# A minibinder for a PRELI/MSF1 domain-containing protein

An arginine projects from a strand of the target, a PRELI/MSF1 domain-containing protein from Neoptera, with acidic side chains on one side and hydrophobic ones on the other. A 63-residue minibinder was modelled against this surface. Every structure and outcome described here was computed rather than measured.

Target sequence: MKYFESTSVFHFSWDQVAQGLWKRYPNPHSKHVLSEDTVSREIRGSKLFTKRLFTKTNGIPKWGERFVDSRTVHIVEESIMDPNEKIIITYTRNISYVRVMSIVEKVIYKVSKENPNWTVAERSAWIDSQVYGFGRAIQAFGLKRFRKNCQQMVEGFNHVLMTMFPLTATSLPPTTSDEATSQLNPANEGKYH

Starting binder: MKFLTEASVKFYQKIFPPDASKSAIKRFIKQLRKILKKGGPNKELRKALKLYIKALEKQLRRQ

Structure prediction before any mutation:
């Protein structure tokens, strides 16, 4: 099992991020997302619970095609939103090909302690494989793919947020994105400085 | 200690996903009606719930 974590900062308020979360697809950076369906939404107390089903392309290399019979992967996302505490927690996992590769992702969206007009996304992921003789290769591929998907998600989500909230987007300084990008790539955390 | 508020209901209406299935919308309307029936004296909360239910019913007819 491989563990990965990443922190990203969106230069949009929690309220703006919470609005964009449900409209983030389609976008130019997420062509691998084929479908998105909200299958349930529920209010429990003051909190909002949502379950969504995604279909995505699997992006598997030729050496891995022997382990899958479809180009698509089905994914479930379950989320809890507390608008009073300004916290969103999402749990995402693949529900097809789980024995080949299992990815469980947790994301917490919260107000930035550094700037109350910004939102921090704290991401944790667990990647595992039960394929005999190929487990390490599949985990390495899964980790590489997950890092790319995180970058694509941040770029796609920023694109949507800039479109939805253009006045906030026009006030963004051009150099701030480099710091947010370095936080999304833990292999580069020591690179700058 | 946190209760459902008018502000939260208005915010939840803003963030309703456009891709919700007919069955998901129907179940959510049923739940909102249950909350509305239990609602206390808060006139503004009841108004926000009624407006949200009406918007969801309109969305359901378009699908």
């Amino acid at each position: 099992m491989k563990y990965f974590e990443s922190t990203s900062v969106f230069h949009f308020s929690w309220d703006q991020v919470a609005q964009g979360l449900w409209k983030r697809y389609p976008n130019p950076h997420s062509k691998h997302v084929l479908s998105e369906d909200t299958v349930s939404r529920e209010i429990r107390g003051s909190k909002l619970f949502t379950k969504r089903l995604f279909t995505k392309t699997n992006g598997i290399p030729k050496w891995g095609e022997r382990f899958v019979d479809s180009r698509t992967v089905h994914i479930v996302e379950e989320s809890i939103m507390d608008p009073n505490e300004k916290i969103i927690i999402t749990y995402t996992r693949n529900i097809s090909y789980v024995r080949v590769m299992s990815i469980v992702e947790k994301v917490i969206y919260k107000v930035s302690k550094e700037n109350p007009n910004w939102t921090v996304a704290e991401r944790s992921a667990w990647i595992d494989s039960q394929v005999y003789g190929f487990g390490r290769a599949i985990q390495a591929f899964g980790l590489k793919r997950f890092r790319k998907n995180c970058q694509q998600m941040v770029e796609g989500f920023n694109h949507v947020l800039m479109t939805m909230f253009p006045l906030t987007a026009t006030s963004l300084p051009p150099t701030t994105s480099d710091e947010a990008t370095s936080q999304l790539n833990p292999a580069n955390e020591g690179k700058y400085h | 200690m946190k209760f459902l508020t008018e502000a939260s209901v208005k915010f939840y209406q803003k963030i309703f996903p456009p891709d919700a299935s007919k069955s998901a919308i129907k179940r959510f309307i049923k739940q909102l009606r249950k909350i509305l029936k239990k609602g206390g004296p808060n006139k503004e909360l009841r108004k926000a719930l009624k407006l949200y239910i009406k918007a969801l019913e309109k969305q359901l007819r378009r699908q």

The binder's first helix placed Phe11 and Tyr12 against hydrophobic target residues, including Met81 and Leu48, respectively. The following loop crossed the target's Arg41 and Thr38, and the second helix lay along its Val39 to Ile43. Each variant was made from, and compared with, the best design up to that point, termed the template. All substitutions were in the binder.

## Phe16→Glu, Asp19→Tyr, Ser21→Thr and Gln31→Tyr

Together, Phe16→Glu, Asp19→Tyr, Ser21→Thr and Gln31→Tyr were predicted to be unfavorable. In the binder's loop, Glu16 replaced packing against target Arg41 with a salt bridge. However, Tyr19 gave up the aspartate's salt bridge to target Arg52 and its hydrogen bonds to Asp37 and Thr38, while Thr21 lost the backbone pairing with Thr38. Tyr31, in the second helix, kept the glutamine's contacts. Weaker anchoring of the loop may explain the result, although no substitution could be blamed individually.

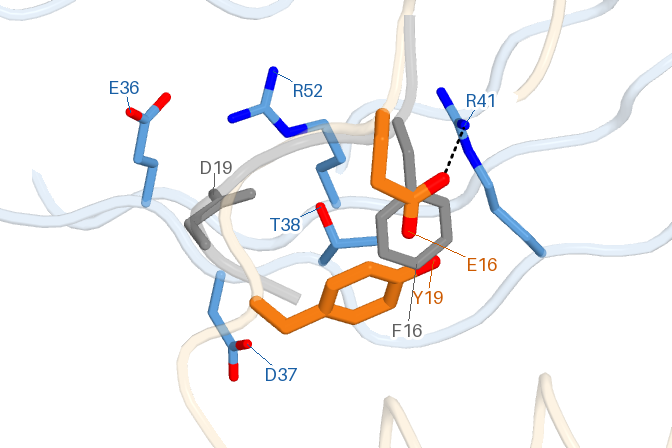
Asp19→Tyr and Phe16→Glu near target Glu36, Asp37, Thr38, Arg41 and Arg52, with old side chains gray, new ones orange and target residues blue. Each close-up shows one of several predicted models, with close polar atoms joined by dashes; some don't hold up in repeat predictions, and the text doesn't count them.

## Ser8→Gln

Versus the template, the Ser8→Gln variant was probably a much weaker binder. The serine, in the first helix, had only grazed target Pro83 and Asn84. With glutamine, the binder could not be placed reliably, a result that such marginal contacts did not explain.

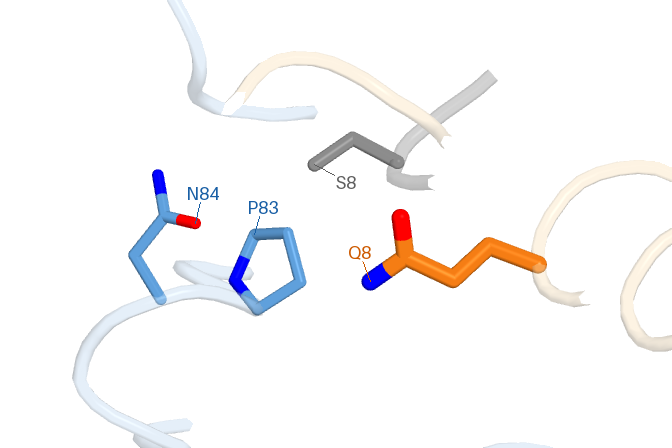
Ser8→Gln, superimposed on the template's pose, near target Pro83 and Asn84.

## Lys2→Glu

Lys2→Glu left the design a stronger binder in the prediction, and this variant became the template. Near the binder's N-terminus, the lysine had packed against target Asn84 and formed a salt bridge with Glu85. Glutamate hydrogen-bonded to Asn84 but brought a negative charge close to target Asp82 and Glu85. The new bond may have helped, but simple charge matching would have suggested the opposite outcome.

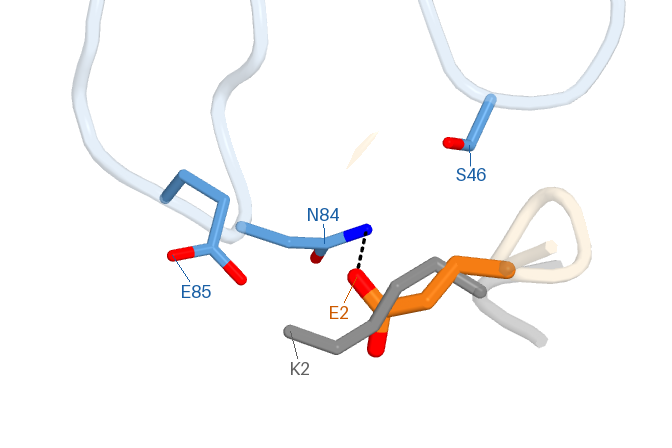
Lys2→Glu beside target Ser46, Asn84 and Glu85.

## Gln31→Asn

Gln31→Asn was likely a large improvement, and it was carried forward. The shorter amide preserved the second helix's contact with target Glu42 and its hydrogen bond to the Ile43 backbone, but no longer packed against Ile43. Elsewhere, binder Leu4 reached target Ser46. Making the same bond with a shorter, less flexible side chain may have seated the helix better.

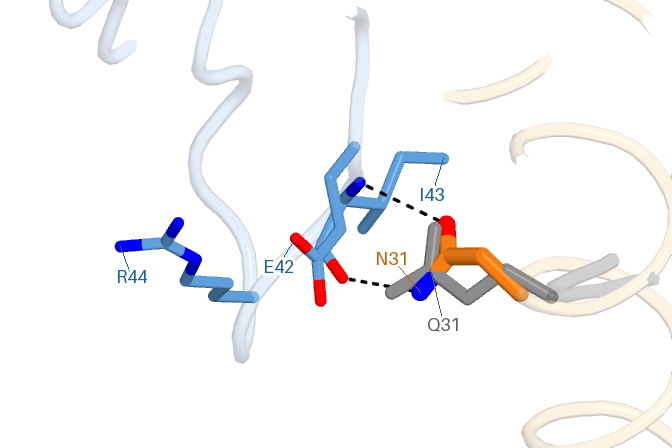
Gln31→Asn beside target Glu42, Ile43 and Arg44.

## Asp19→Asn

With Asp19→Asn, the modelled complex seemed just as tightly bound, and the template was retained. Neutralizing this loop residue removed both a salt bridge with target Arg52 and a like-charge approach to Glu36. Asparagine still hydrogen-bonded to target Thr38 and also bonded to the Glu36 backbone. The lost attraction and the relieved repulsion plausibly cancelled.

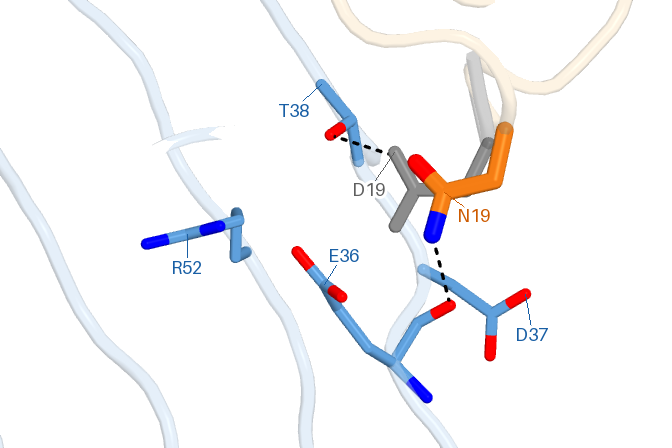
Asp19→Asn among target Glu36, Asp37, Thr38 and Arg52.

## Ile15→Ala

Ile15→Ala was computed to be strongly unfavorable. At the start of the binder's loop, isoleucine had packed against target Gln19, Leu48 and Met81, with its backbone hydrogen-bonded to Arg41. Alanine retained only the Gln19 contact, and binder Asp19 lost its salt bridge to target Arg52. The branched side chain apparently filled a hydrophobic space and steadied the loop, which a methyl group could not do.

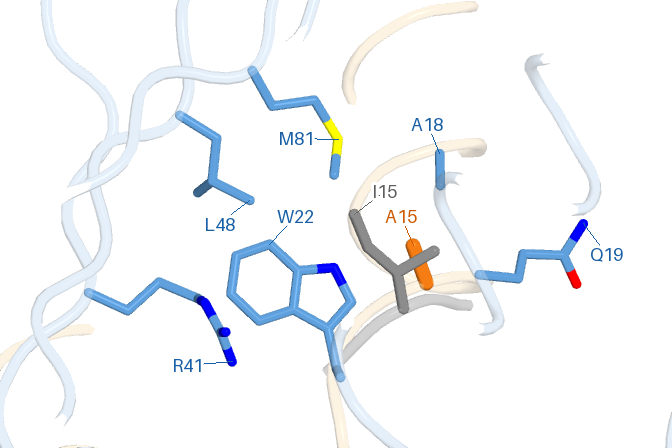
Ile15→Ala among target Ala18, Gln19, Trp22, Arg41, Leu48 and Met81.

## Ala20→Met

The Ala20→Met variant was probably as good a binder as the template, which remained in place. Methionine extended this loop position's packing from target Thr38 to Arg41, but binder Phe16 lost its own contact with that arginine. One nonpolar partner seemed merely to have replaced another.

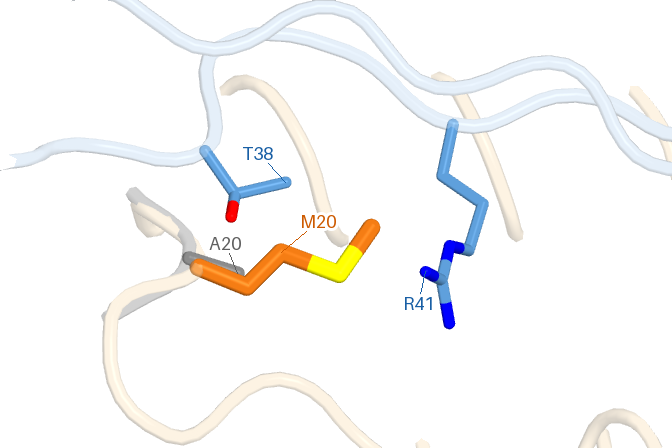
Ala20→Met beside target Thr38 and Arg41.

## Phe11→Tyr

Phe11→Tyr left the design a far weaker binder by prediction. From the first helix, phenylalanine had packed against target Trp14, Asp15, Ala18, Gln19 and Met81. Tyrosine yielded no dependable binding geometry. Its added hydroxyl may have lacked either room or a hydrogen-bonding partner in this closely packed site.

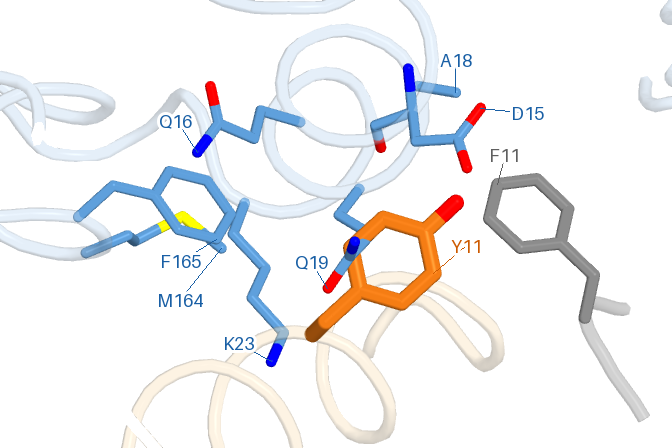
Phe11→Tyr, superimposed on the template's pose, with target Asp15, Gln16, Ala18, Gln19, Lys23, Met164 and Phe165.

## Ser8→His

Ser8→His likely made no difference to binding and was not kept. Unlike serine, histidine packed against target Pro83 and hydrogen-bonded to Asn84. These gains may have been offset by lost packing between binder Leu4 and target Ser46, and between binder Phe11 and target Met81. Because histidine was tolerated, size alone could not account for the earlier glutamine result.

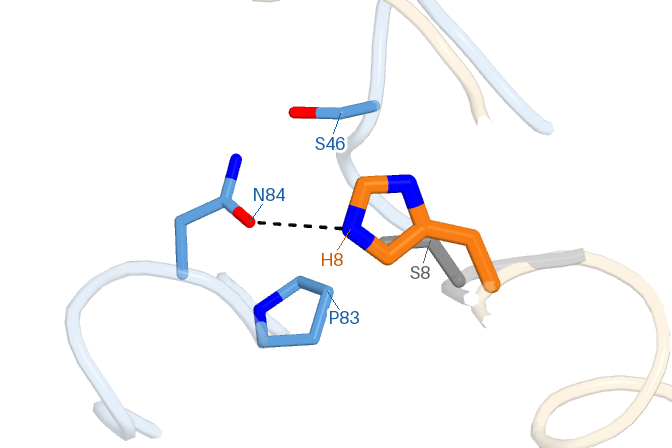
Ser8→His near target Ser46, Pro83 and Asn84.

## Arg27→Phe

With Arg27→Phe, the predicted complex seemed neither tighter nor looser, so arginine stayed. This second-helix residue had hydrogen-bonded to the backbone of target Val39, whereas the aromatic ring lay against Ser40, Arg41 and Glu42. Packing along the strand appeared to be worth about as much as the bond it replaced.

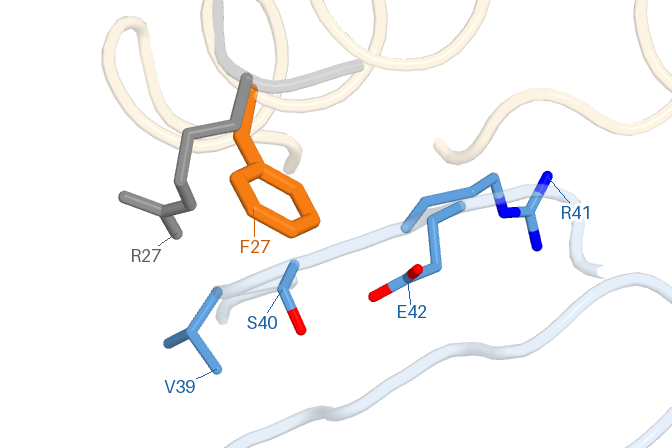
Arg27→Phe along target Val39, Ser40, Arg41 and Glu42.

## Ser8→Asn, Pro17→Asp, Asp19→Asn and Ala20→Met

The combination of Ser8→Asn, Pro17→Asp, Asp19→Asn and Ala20→Met was predicted to be favorable, and all were carried into the new template. Binder Asn8 packed against target Pro83 and hydrogen-bonded to Asn84. In the loop, where proline had only packed against target Thr38 and Arg41, Asp17 hydrogen-bonded to the former, formed a salt bridge with the latter and touched Trp22. Binder Asn19 gave up the Arg52 salt bridge but bonded to target Glu36 and the Thr38 backbone, and Met20 reached Arg41.

In effect, the loop's negative charge had moved away from an acidic neighbor and toward the central arginine. Asn19 and Met20 had each been neutral alone, which pointed to Asp17, Asn8 or cooperation within the set, without distinguishing among them.

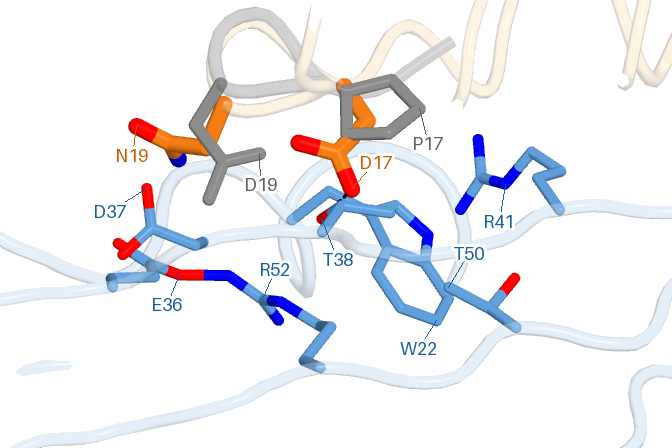
Asp19→Asn and Pro17→Asp with target Trp22, Glu36, Asp37, Thr38, Arg41, Thr50 and Arg52.

## Glu2→Lys, Tyr12→Arg, Lys14→Met and Phe16→Val

Relative to the template, the variant with Glu2→Lys, Tyr12→Arg, Lys14→Met and Phe16→Val probably bound much more weakly. No reliable complex emerged. Binder Lys14 had touched target Gln19, Phe16 had touched Lys23, and Lys2 reversed an earlier gain. Binder Tyr12 had packed against target Ile43, Ser46, Leu48, Met81 and Pro83 while hydrogen-bonding to the Ser46 and Leu48 backbones. Placing a charge in that largely hydrophobic site was a plausible cause, but it was not tested alone.

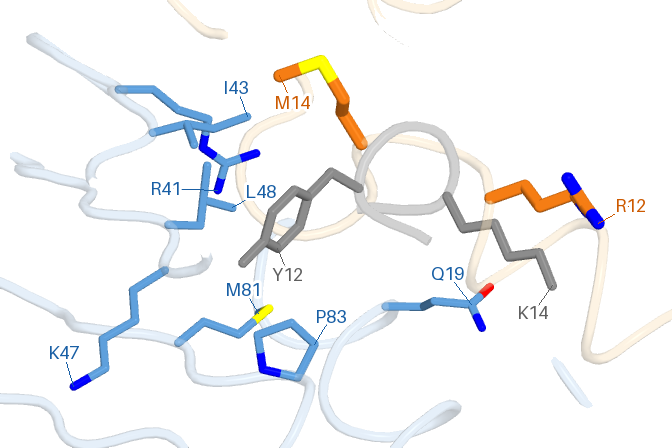
Tyr12→Arg and Lys14→Met, superimposed on the template's pose, with target Gln19, Arg41, Ile43, Lys47, Leu48, Met81 and Pro83.

## Ile15→Glu

Ile15→Glu left the design with far weaker predicted binding. Isoleucine's packing against target Ala18, Gln19, Trp22 and Met81 disappeared, as did its backbone bond to Arg41. The binder shifted position, leaving glutamate only just within reach of target Arg93. Together with the alanine variant, this suggested that the site required a side chain both bulky and nonpolar.

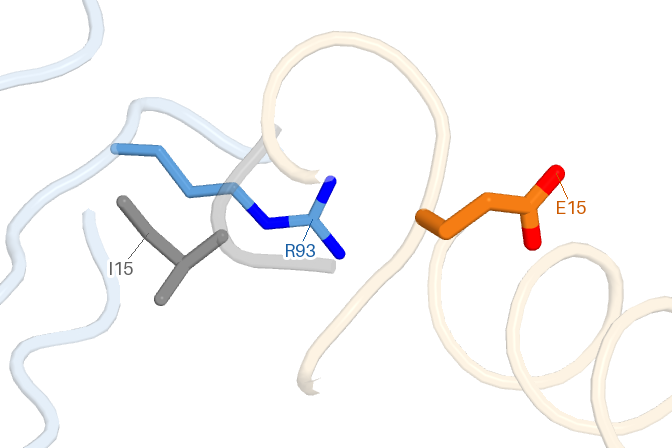
Ile15→Glu near target Arg93, with the old binder superimposed on the new pose.

## Glu2→Arg, Leu4→Ile, Lys14→Ile and Met20→Leu

Combining Glu2→Arg, Leu4→Ile, Lys14→Ile and Met20→Leu was likely a major setback. The binder had no well-defined placement, so new contacts could not be assessed. In the template, Leu4 had packed against target Ile43 and Ser46, Lys14 against Gln19, and Met20 against Thr38 and Arg41. Like the earlier variant containing Tyr12→Arg, this one made position 2 positive and removed Lys14, but neither change was isolated as the cause.

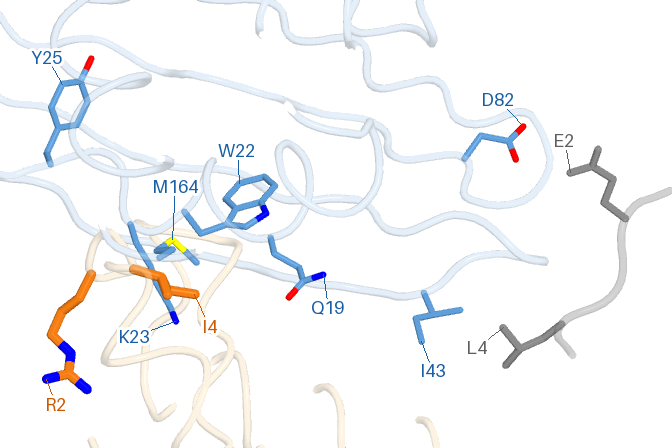
Glu2→Arg and Leu4→Ile, superimposed on the template's pose, with target Gln19, Trp22, Lys23, Tyr25, Ile43, Asp82 and Met164.

## Ala24→Ile

With Ala24→Ile, the computed complex seemed about as tightly bound, and the substitution was not adopted. The larger second-helix side chain added target Ser40 to the existing Val39 contact. Meanwhile, binder Ser21 and Arg27 lost their hydrogen bonds to the backbones of target Thr38 and Val39. The extra bulk may have gained packing at the cost of easing its neighbors off the strand.

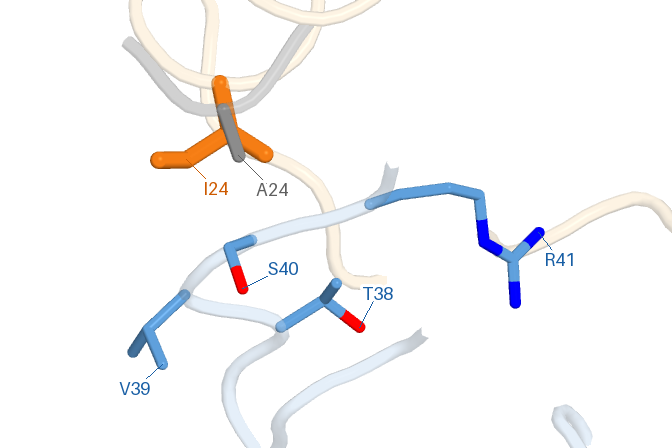
Ala24→Ile beside target Thr38, Val39, Ser40 and Arg41.

## Phe3→Met

Phe3→Met had no predicted effect, and the template was unchanged. Both side chains, in the binder's N-terminal loop, made only glancing contact with target Ser46, consistent with a position that contributed little to the interface.

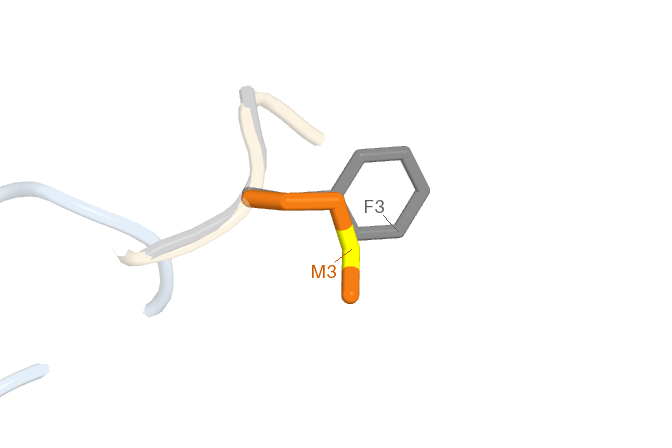
Phe3→Met, with no target residue near enough to be drawn.

## The final design and the preferences of the site

The best design carried Lys2→Glu, Ser8→Asn, Pro17→Asp, Asp19→Asn, Ala20→Met and Gln31→Asn. Its interface was modelled with confidence, and it was predicted to bind far better than the starting design.

Final binder: MEFLTEANVKFYQKIFDPNMSKSAIKRFIKNLRKILKKGGPNKELRKALKLYIKALEKQLRRQ

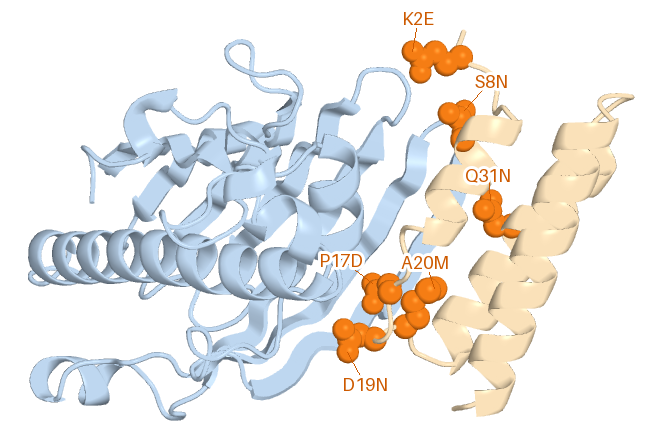
The final complex, with the target pale blue, the binder pale orange and the side chains that differ from the start shown as orange spheres.

The predictions favored a hydrophobic core surrounded by short polar side chains. The core comprised binder Phe11 against target Trp14 and Ala18, Ile15 against Trp22 and Met81, and Tyr12 against Ile43 and Leu48, although tyrosine's importance was inferred mainly from its contacts. Around it, the clearest individual gains came from binder Asn31, bonded to the target's Ile43 backbone, and from Glu2. Binder Asp17 facing target Arg41, Asn19 facing Glu36 and Asn8 facing Asn84 were favored only as a group with Met20.

The substitutions tried singly at binder positions 3, 19, 20, 24 and 27 were tolerated without benefit. The predictions argued against a hydroxyl on the Phe11 ring, a small or acidic residue at position 15 and glutamine at position 8. More tentatively, they disfavored a positive charge at position 2 or 12, the removal of Lys14, and loop changes that broke the hydrogen bonds to target Thr38.